The target is a LysR family transcriptional regulator from Pseudomonadota, possibly a single domain of it: MLDGMSIDQLRTFVAAVDEGSFSAAGRKLHRAQSVVSATLANLESQVGFPLFDRTGRFPKLTEAGIALLEAARHVTDGMDAFKAKARTLAEGLEPELAVSVDVMFPIENLTVAVKEFHKTFPATPLHLYVEPLGGGASTVTFRALSGGDYRFAT

The starting binder is a nanobody (VHH) of 124 residues: QVQLQESGGGLVQPGGSLRLSCAASGRTFSRYAMGWFRQAPGKGREFVASINAGDGDTDYTDSVKGRFTISRDNAKNTMYLQMNNLKPEDTATYYCARSSVGIFSDNEDYLDHWGQGTQVTVSS

The site combines helical target residues, including V17, R27, E63 and I66, with loop residues G20, S21, F52 and F58 to T62. The binder's CDR2 meets G20, S21, R27, F58 and K60, largely through polar contacts, while its CDR3 lies across V17, L61 and I66. Numbering is sequential along each chain and follows no antibody scheme.

All structures and outcomes described here come from computation rather than measurement. Each variant makes one replacement in the current lead, which at first is the starting binder.

## Variant 1: N52Y

In CDR2, N52 forms a hydrogen bond to the backbone of target G20. Predicted binding by the N52Y variant trails that of the current lead by a wide margin. The variant cannot be placed reliably on the target, so its contacts are unknown. A tyrosine ring is probably too long and bulky to reproduce the close approach of the asparagine amide.

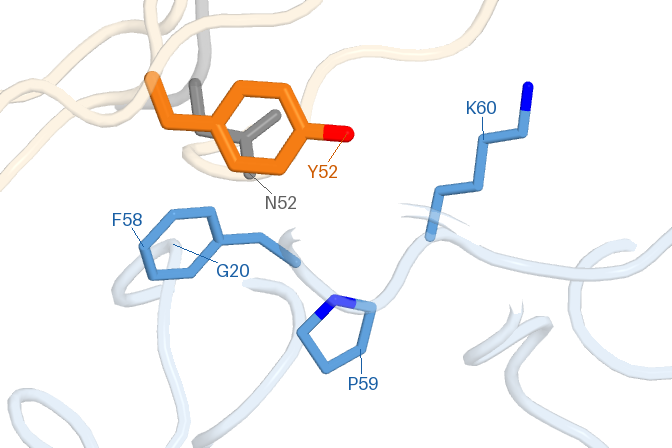
N52Y near target G20, F58, P59 and K60, with the old side chain in gray, the new one in orange and target residues in blue. Here and below, any dashes link polar atoms that lie close in one sampled model; the discussion ignores those that don't recur across predictions.

## Variant 2: N107G

N107, in CDR3, rests against target E63 and hydrogen-bonds to it. Within the binder, the N107G replacement decreases predicted affinity. No dependable bound arrangement emerges. Glycine removes the side chain and makes the backbone more flexible, and either effect could account for the loss.

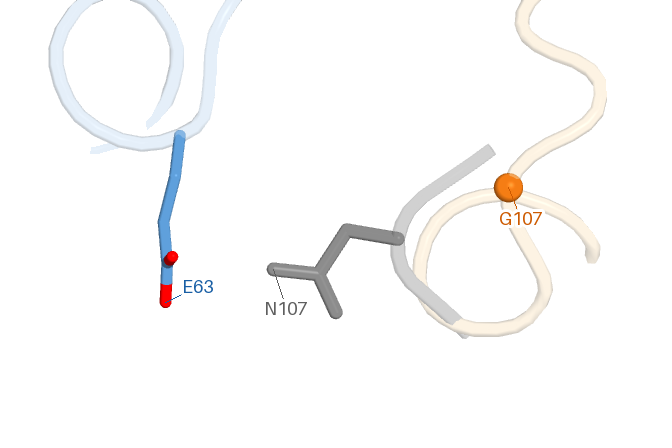
N107G shown with target E63.

## Variant 3: D55V

The CDR2 residue D55 makes a hydrogen bond with target S21 and a salt bridge with target R27. With D55V, the complex is predicted to form less readily. Its geometry is uncertain, but valine has neither a charge nor a side-chain hydrogen-bond acceptor, which likely makes it a poor partner for this polar patch.

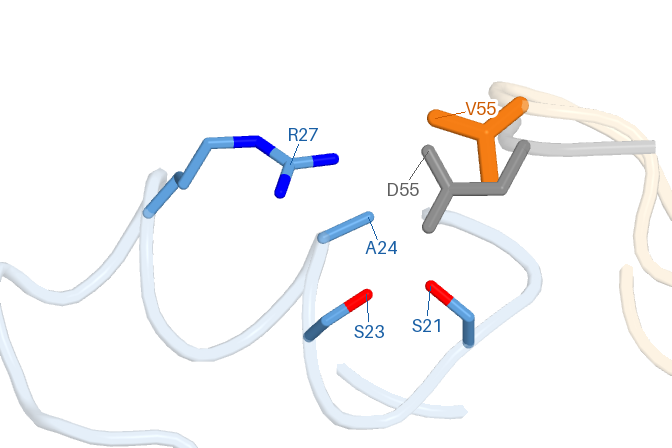
D55V beside target S21, S23, A24 and R27.

## Variant 4: S105R

S105 lies in CDR3, against target I66. The prediction makes S105R a heavy loss for binding, and leaves the binder's position unresolved. Arginine plausibly needs more room than this spot offers, and it would bring a charge close to a hydrophobic surface.

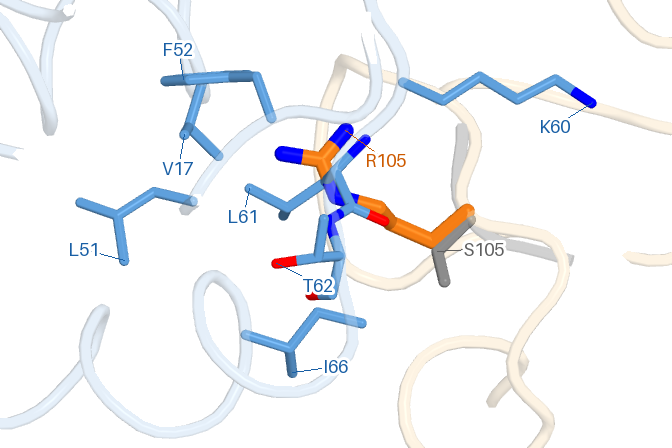
S105R laid onto the earlier design's pose, among target V17, L51, F52, K60, L61, T62 and I66.

## Variant 5: Y110A

Farther along CDR3, Y110 also leans on target I66. When Y110A is modelled, the complex is stabilized, and this variant becomes the current lead. Alanine still reaches I66, so the contact does not require an aromatic ring. The smaller residue may let the loop settle more closely, although the unchanged contact partner does not itself explain the gain.

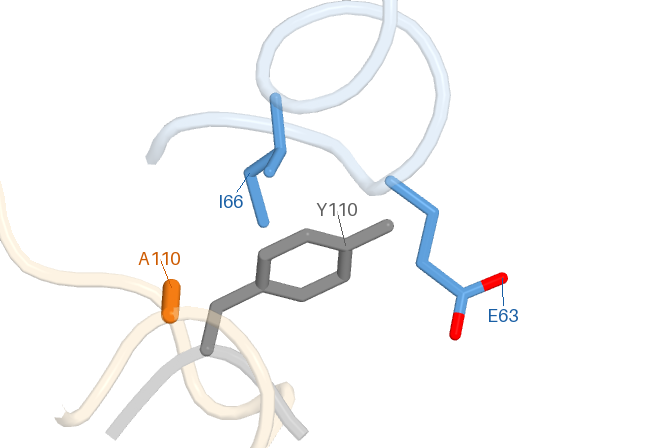
Y110A next to target E63 and I66.

## Variant 6: D55A

Alanine now replaces D55, the binder's partner for target S21 and R27. Carrying D55A, the binder forms a predicted interaction far weaker than that of the current lead. No trustworthy placement is found. Since alanine and the larger valine both do poorly, the missing carboxylate is a likelier cause than side-chain size.

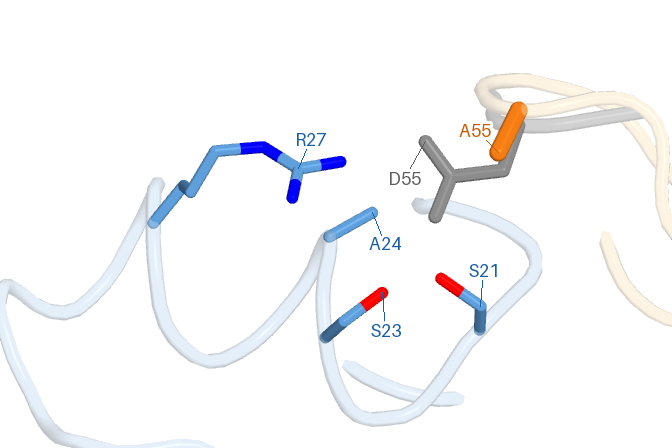
D55A beside target S21, S23, A24 and R27.

## Variant 7: F104L

F104, in CDR3, engages target L61 through a hydrogen bond between their backbones. Computed binding by the F104L variant falls far behind that of the current lead, and its bound structure is uncertain. Leucine could make the same backbone bond, so that contact offers no explanation. The phenyl ring may instead support the shape of the loop from within the binder.

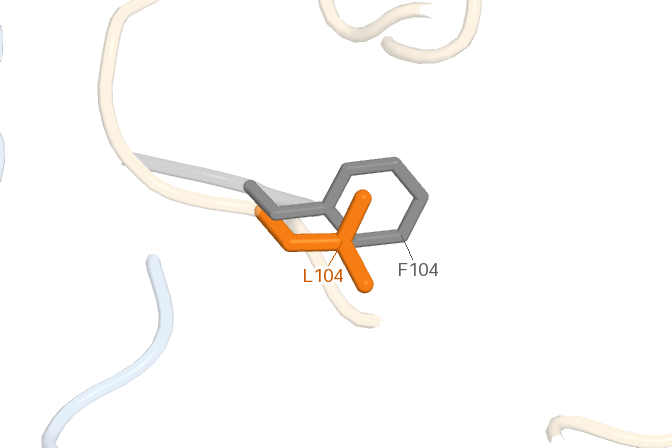
F104L, with no target residue near enough to be drawn.

## Variant 8: D59S

D59, in CDR2, lies against target K60 and forms a salt bridge with it. The D59S replacement lowers the binder's expected affinity. Serine only grazes K60, and the salt bridge is gone. A short, neutral hydroxyl appears unable to stand in for a negative charge opposite this lysine.

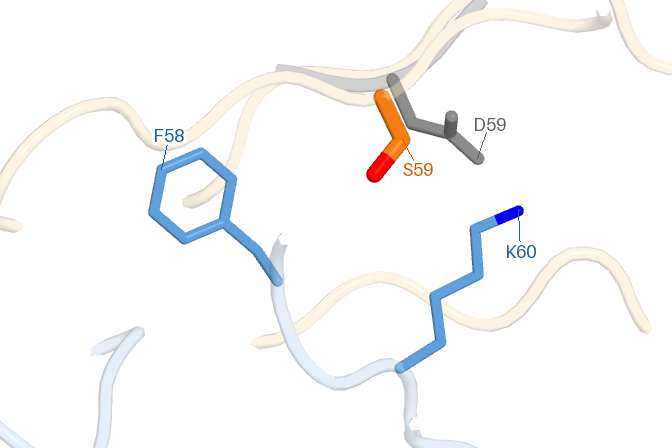
D59S with target F58 and K60.

## Variant 9: V101G

The CDR3 residue V101 makes a hydrophobic contact with target V17. Upon the V101G replacement, the complex is expected to form far less readily. The model gives no clear docking arrangement. Glycine probably costs both the nonpolar contact and the restraint that a branched side chain places on the backbone.

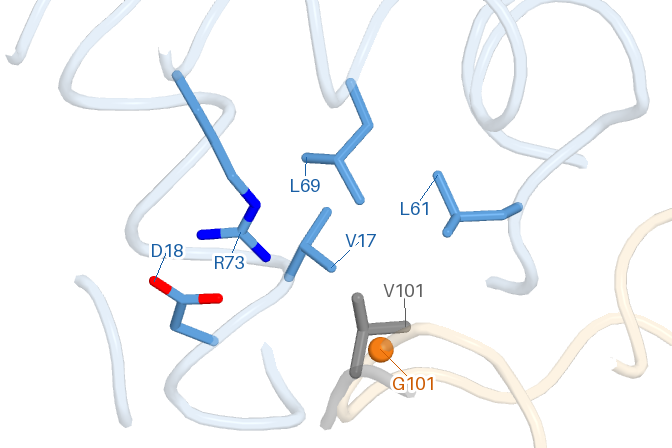
V101G near target V17, D18, L61, L69 and R73.

## Variant 10: S105G

In the current lead, S105 touches target L61 and I66 and hydrogen-bonds to the L61 backbone. S105G counts as a large setback for predicted binding. Glycine keeps only marginal contact with these residues and loses the hydrogen bond. Small size alone thus seems insufficient here, and the serine hydroxyl probably helps fasten the loop.

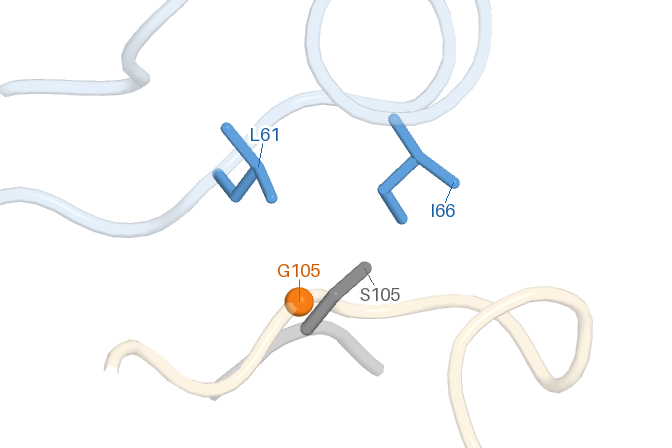
S105G alongside target L61 and I66.

## Variant 11: G102L

G102, in CDR3, shares a backbone hydrogen bond with target V17. When G102L is modelled, the complex is greatly destabilized, with no well-defined binding mode. Glycine permits close backbone approaches and unusual turns, and a leucine side chain could obstruct either.

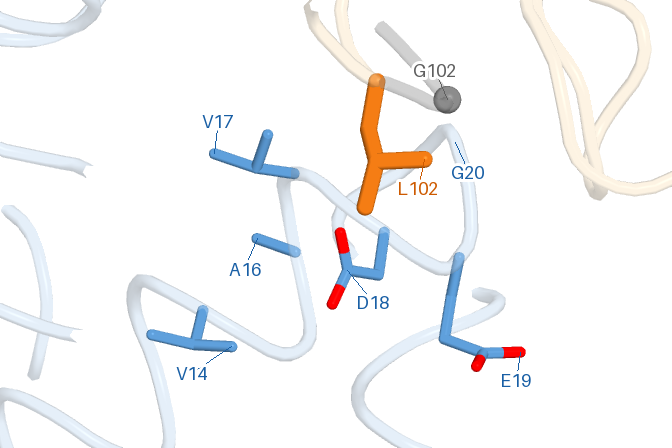
G102L laid onto the earlier design's pose, with target V14, A16, V17, D18, E19 and G20.

## Variant 12: D109K

D109 belongs to CDR3 and has no consistent contact with the target. Carrying D109K, the binder is predicted to interact more strongly than the current lead. The lysine forms a salt bridge with target E63, so reversing the charge likely adds an attraction and may also relieve repulsion between acidic groups. D109K joins Y110A in the current lead.

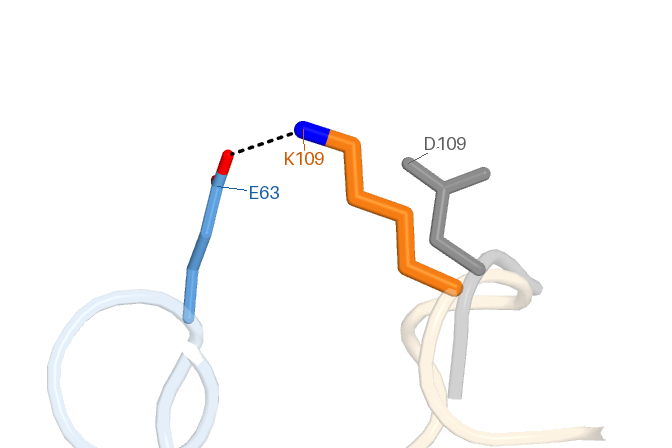
D109K shown with target E63.

## Variant 13: V101T

Threonine replaces V101, the binder's valine against target V17. Predicted binding by the V101T variant trails that of the current lead. The new side chain keeps V17 and also touches target L61. Threonine resembles valine in shape but exchanges a methyl for a hydroxyl, and the cost of placing that polar group among nonpolar neighbours may outweigh the added contact.

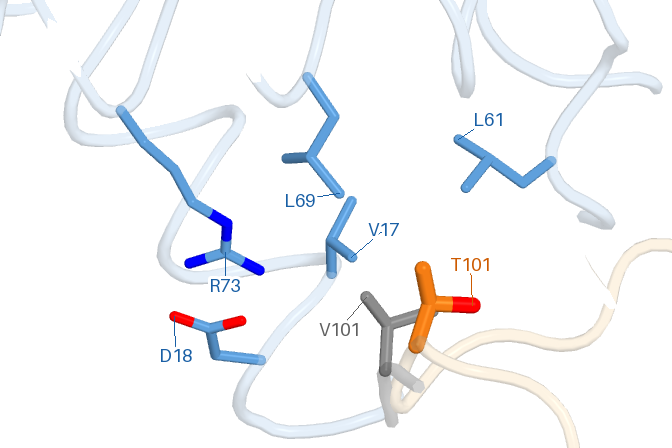
V101T near target V17, D18, L61, L69 and R73.

## Variant 14: V101I

At the same position opposite target V17, isoleucine extends the binder's side chain by one carbon. The V101I replacement decreases computed affinity. Isoleucine still meets V17, so the contacts give no evident cause. Together with glycine and threonine, the result suggests that both the size and the nonpolar character of valine matter.

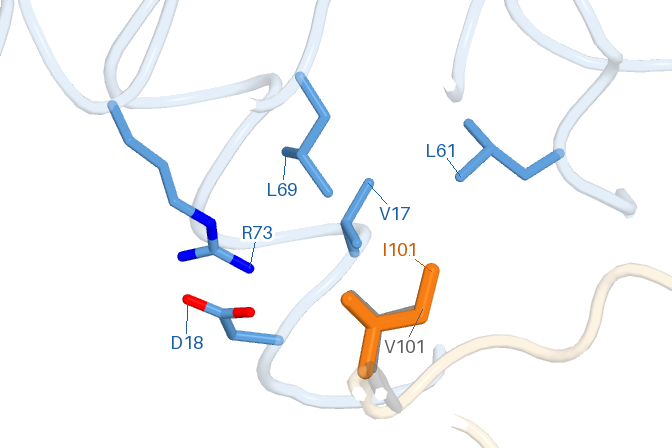
V101I near target V17, D18, L61, L69 and R73.

## Variant 15: S105F

Binder S105 sits against target L61 and I66, hydrogen-bonded to the L61 backbone. With S105F, the complex is predicted to form less readily. Phenylalanine touches both residues but lacks the hydrogen bond. Elsewhere, binder I103 loses contact with target A16 and K60, and binder N107 with target I66. The ring seems to be accommodated at the expense of its neighbours in the loop.

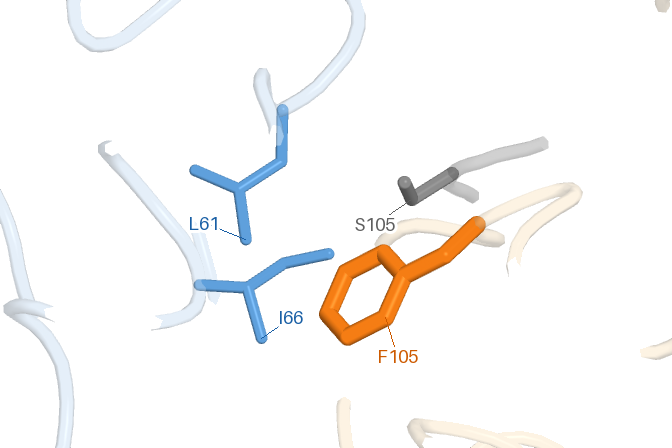
S105F alongside target L61 and I66.

## Variant 16: N52V

In the current lead, N52 both touches target G20 and hydrogen-bonds to its backbone. N52V amounts to a loss for predicted binding. Valine stays against G20 without the bond. Binder F104 gains contact with target K60, while binder I103 parts from target A16 and K60. The amide may therefore help position the binder as a whole, a role that neither valine nor tyrosine appears to fill.

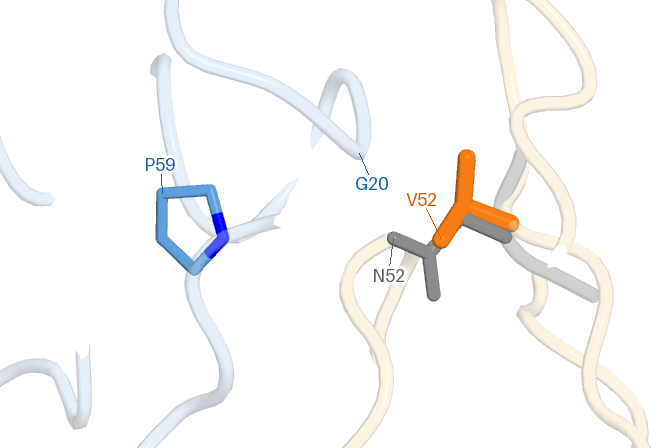
N52V next to target G20 and P59.

## Variant 17: I103M

I103, in CDR3, nestles among target A16, V17, G20, K60 and L61, and shares a backbone hydrogen bond with V17. When I103M is modelled, the complex is stabilized. Methionine gives up L61 but reaches target S21, F22 and F52, retaining the other contacts and the hydrogen bond. Its longer, unbranched chain probably fits farther into the pocket, where sulfur is well suited to aromatic neighbours. The current lead now includes I103M.

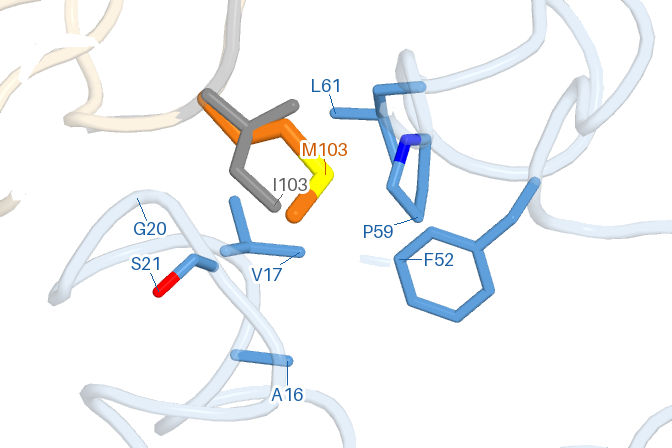
I103M among target A16, V17, G20, S21, F52, P59 and L61.

## Variant 18: V101T

With M103 in place, binder V101 still rests on target V17, and threonine is substituted again. Carrying V101T, the binder forms a weaker predicted interaction than the current lead does. This time threonine touches only V17. The same outcome in both backgrounds supports the inference that a hydroxyl is unfavourable here.

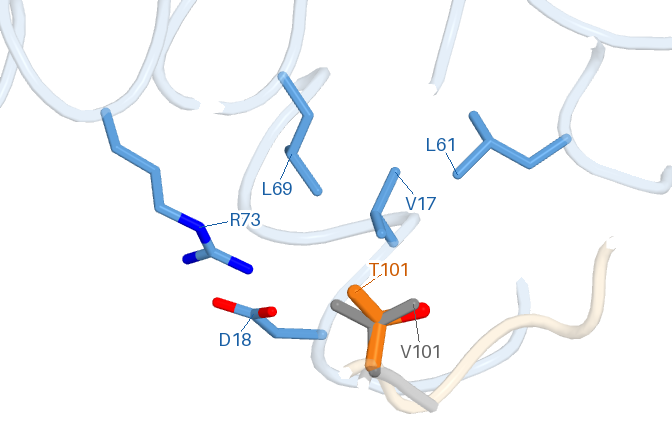
V101T in the M103 background, near target V17, D18, L61, L69 and R73.

## The final design and what the target favours

The best design carries I103M, D109K and Y110A: QVQLQESGGGLVQPGGSLRLSCAASGRTFSRYAMGWFRQAPGKGREFVASINAGDGDTDYTDSVKGRFTISRDNAKNTMYLQMNNLKPEDTATYYCARSSVGMFSDNEKALDHWGQGTQVTVSS

It is predicted to bind far better than the starting nanobody, although confidence in its modelled interface is only moderate.

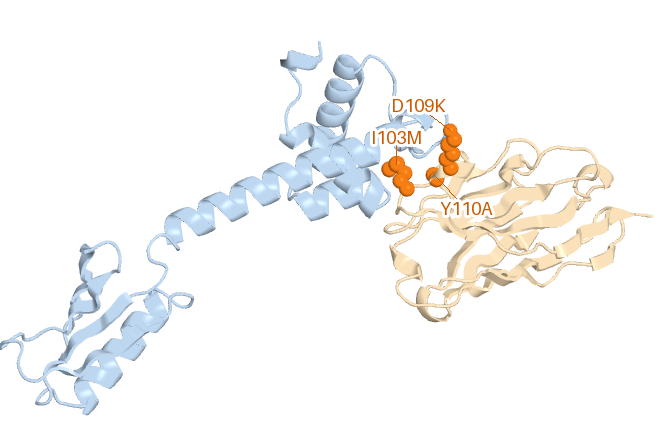
The whole final complex, with the target in pale blue, the binder in pale orange and the side chains changed by I103M, D109K and Y110A as orange spheres.

The predictions favour a CDR3 whose backbone, at binder positions 102 to 104, hydrogen-bonds to the backbone of target V17 and L61. Position 103 does best with a long, flexible, nonpolar side chain that reaches target F22 and F52. Around it, the preferred binder residues are valine at 101, glycine at 102, phenylalanine at 104 and a small, hydrogen-bonding serine at 105. Alanine at 110 suffices for contact with target I66.

Beyond this core, the predictions favour complementary polar groups: binder N52 for the backbone of target G20, and acidic residues at binder 55 and 59 opposite target R27 and K60. Binder D106 also pairs with K60 in the final model. Lysine is preferred to aspartate at binder 109, near target E63, though its salt bridge is not among the final contacts. Asparagine is preferred to glycine at binder 107, where its partner shifts from target E63 to I66 as the design changes.

The replacements to avoid, on these predictions, are those that strip CDR2 of its charges or its amide, add bulk at 102 or 105, put glycine at 101, 105 or 107, or remove the ring at 104. At 101, even close relatives of valine are expected to weaken binding.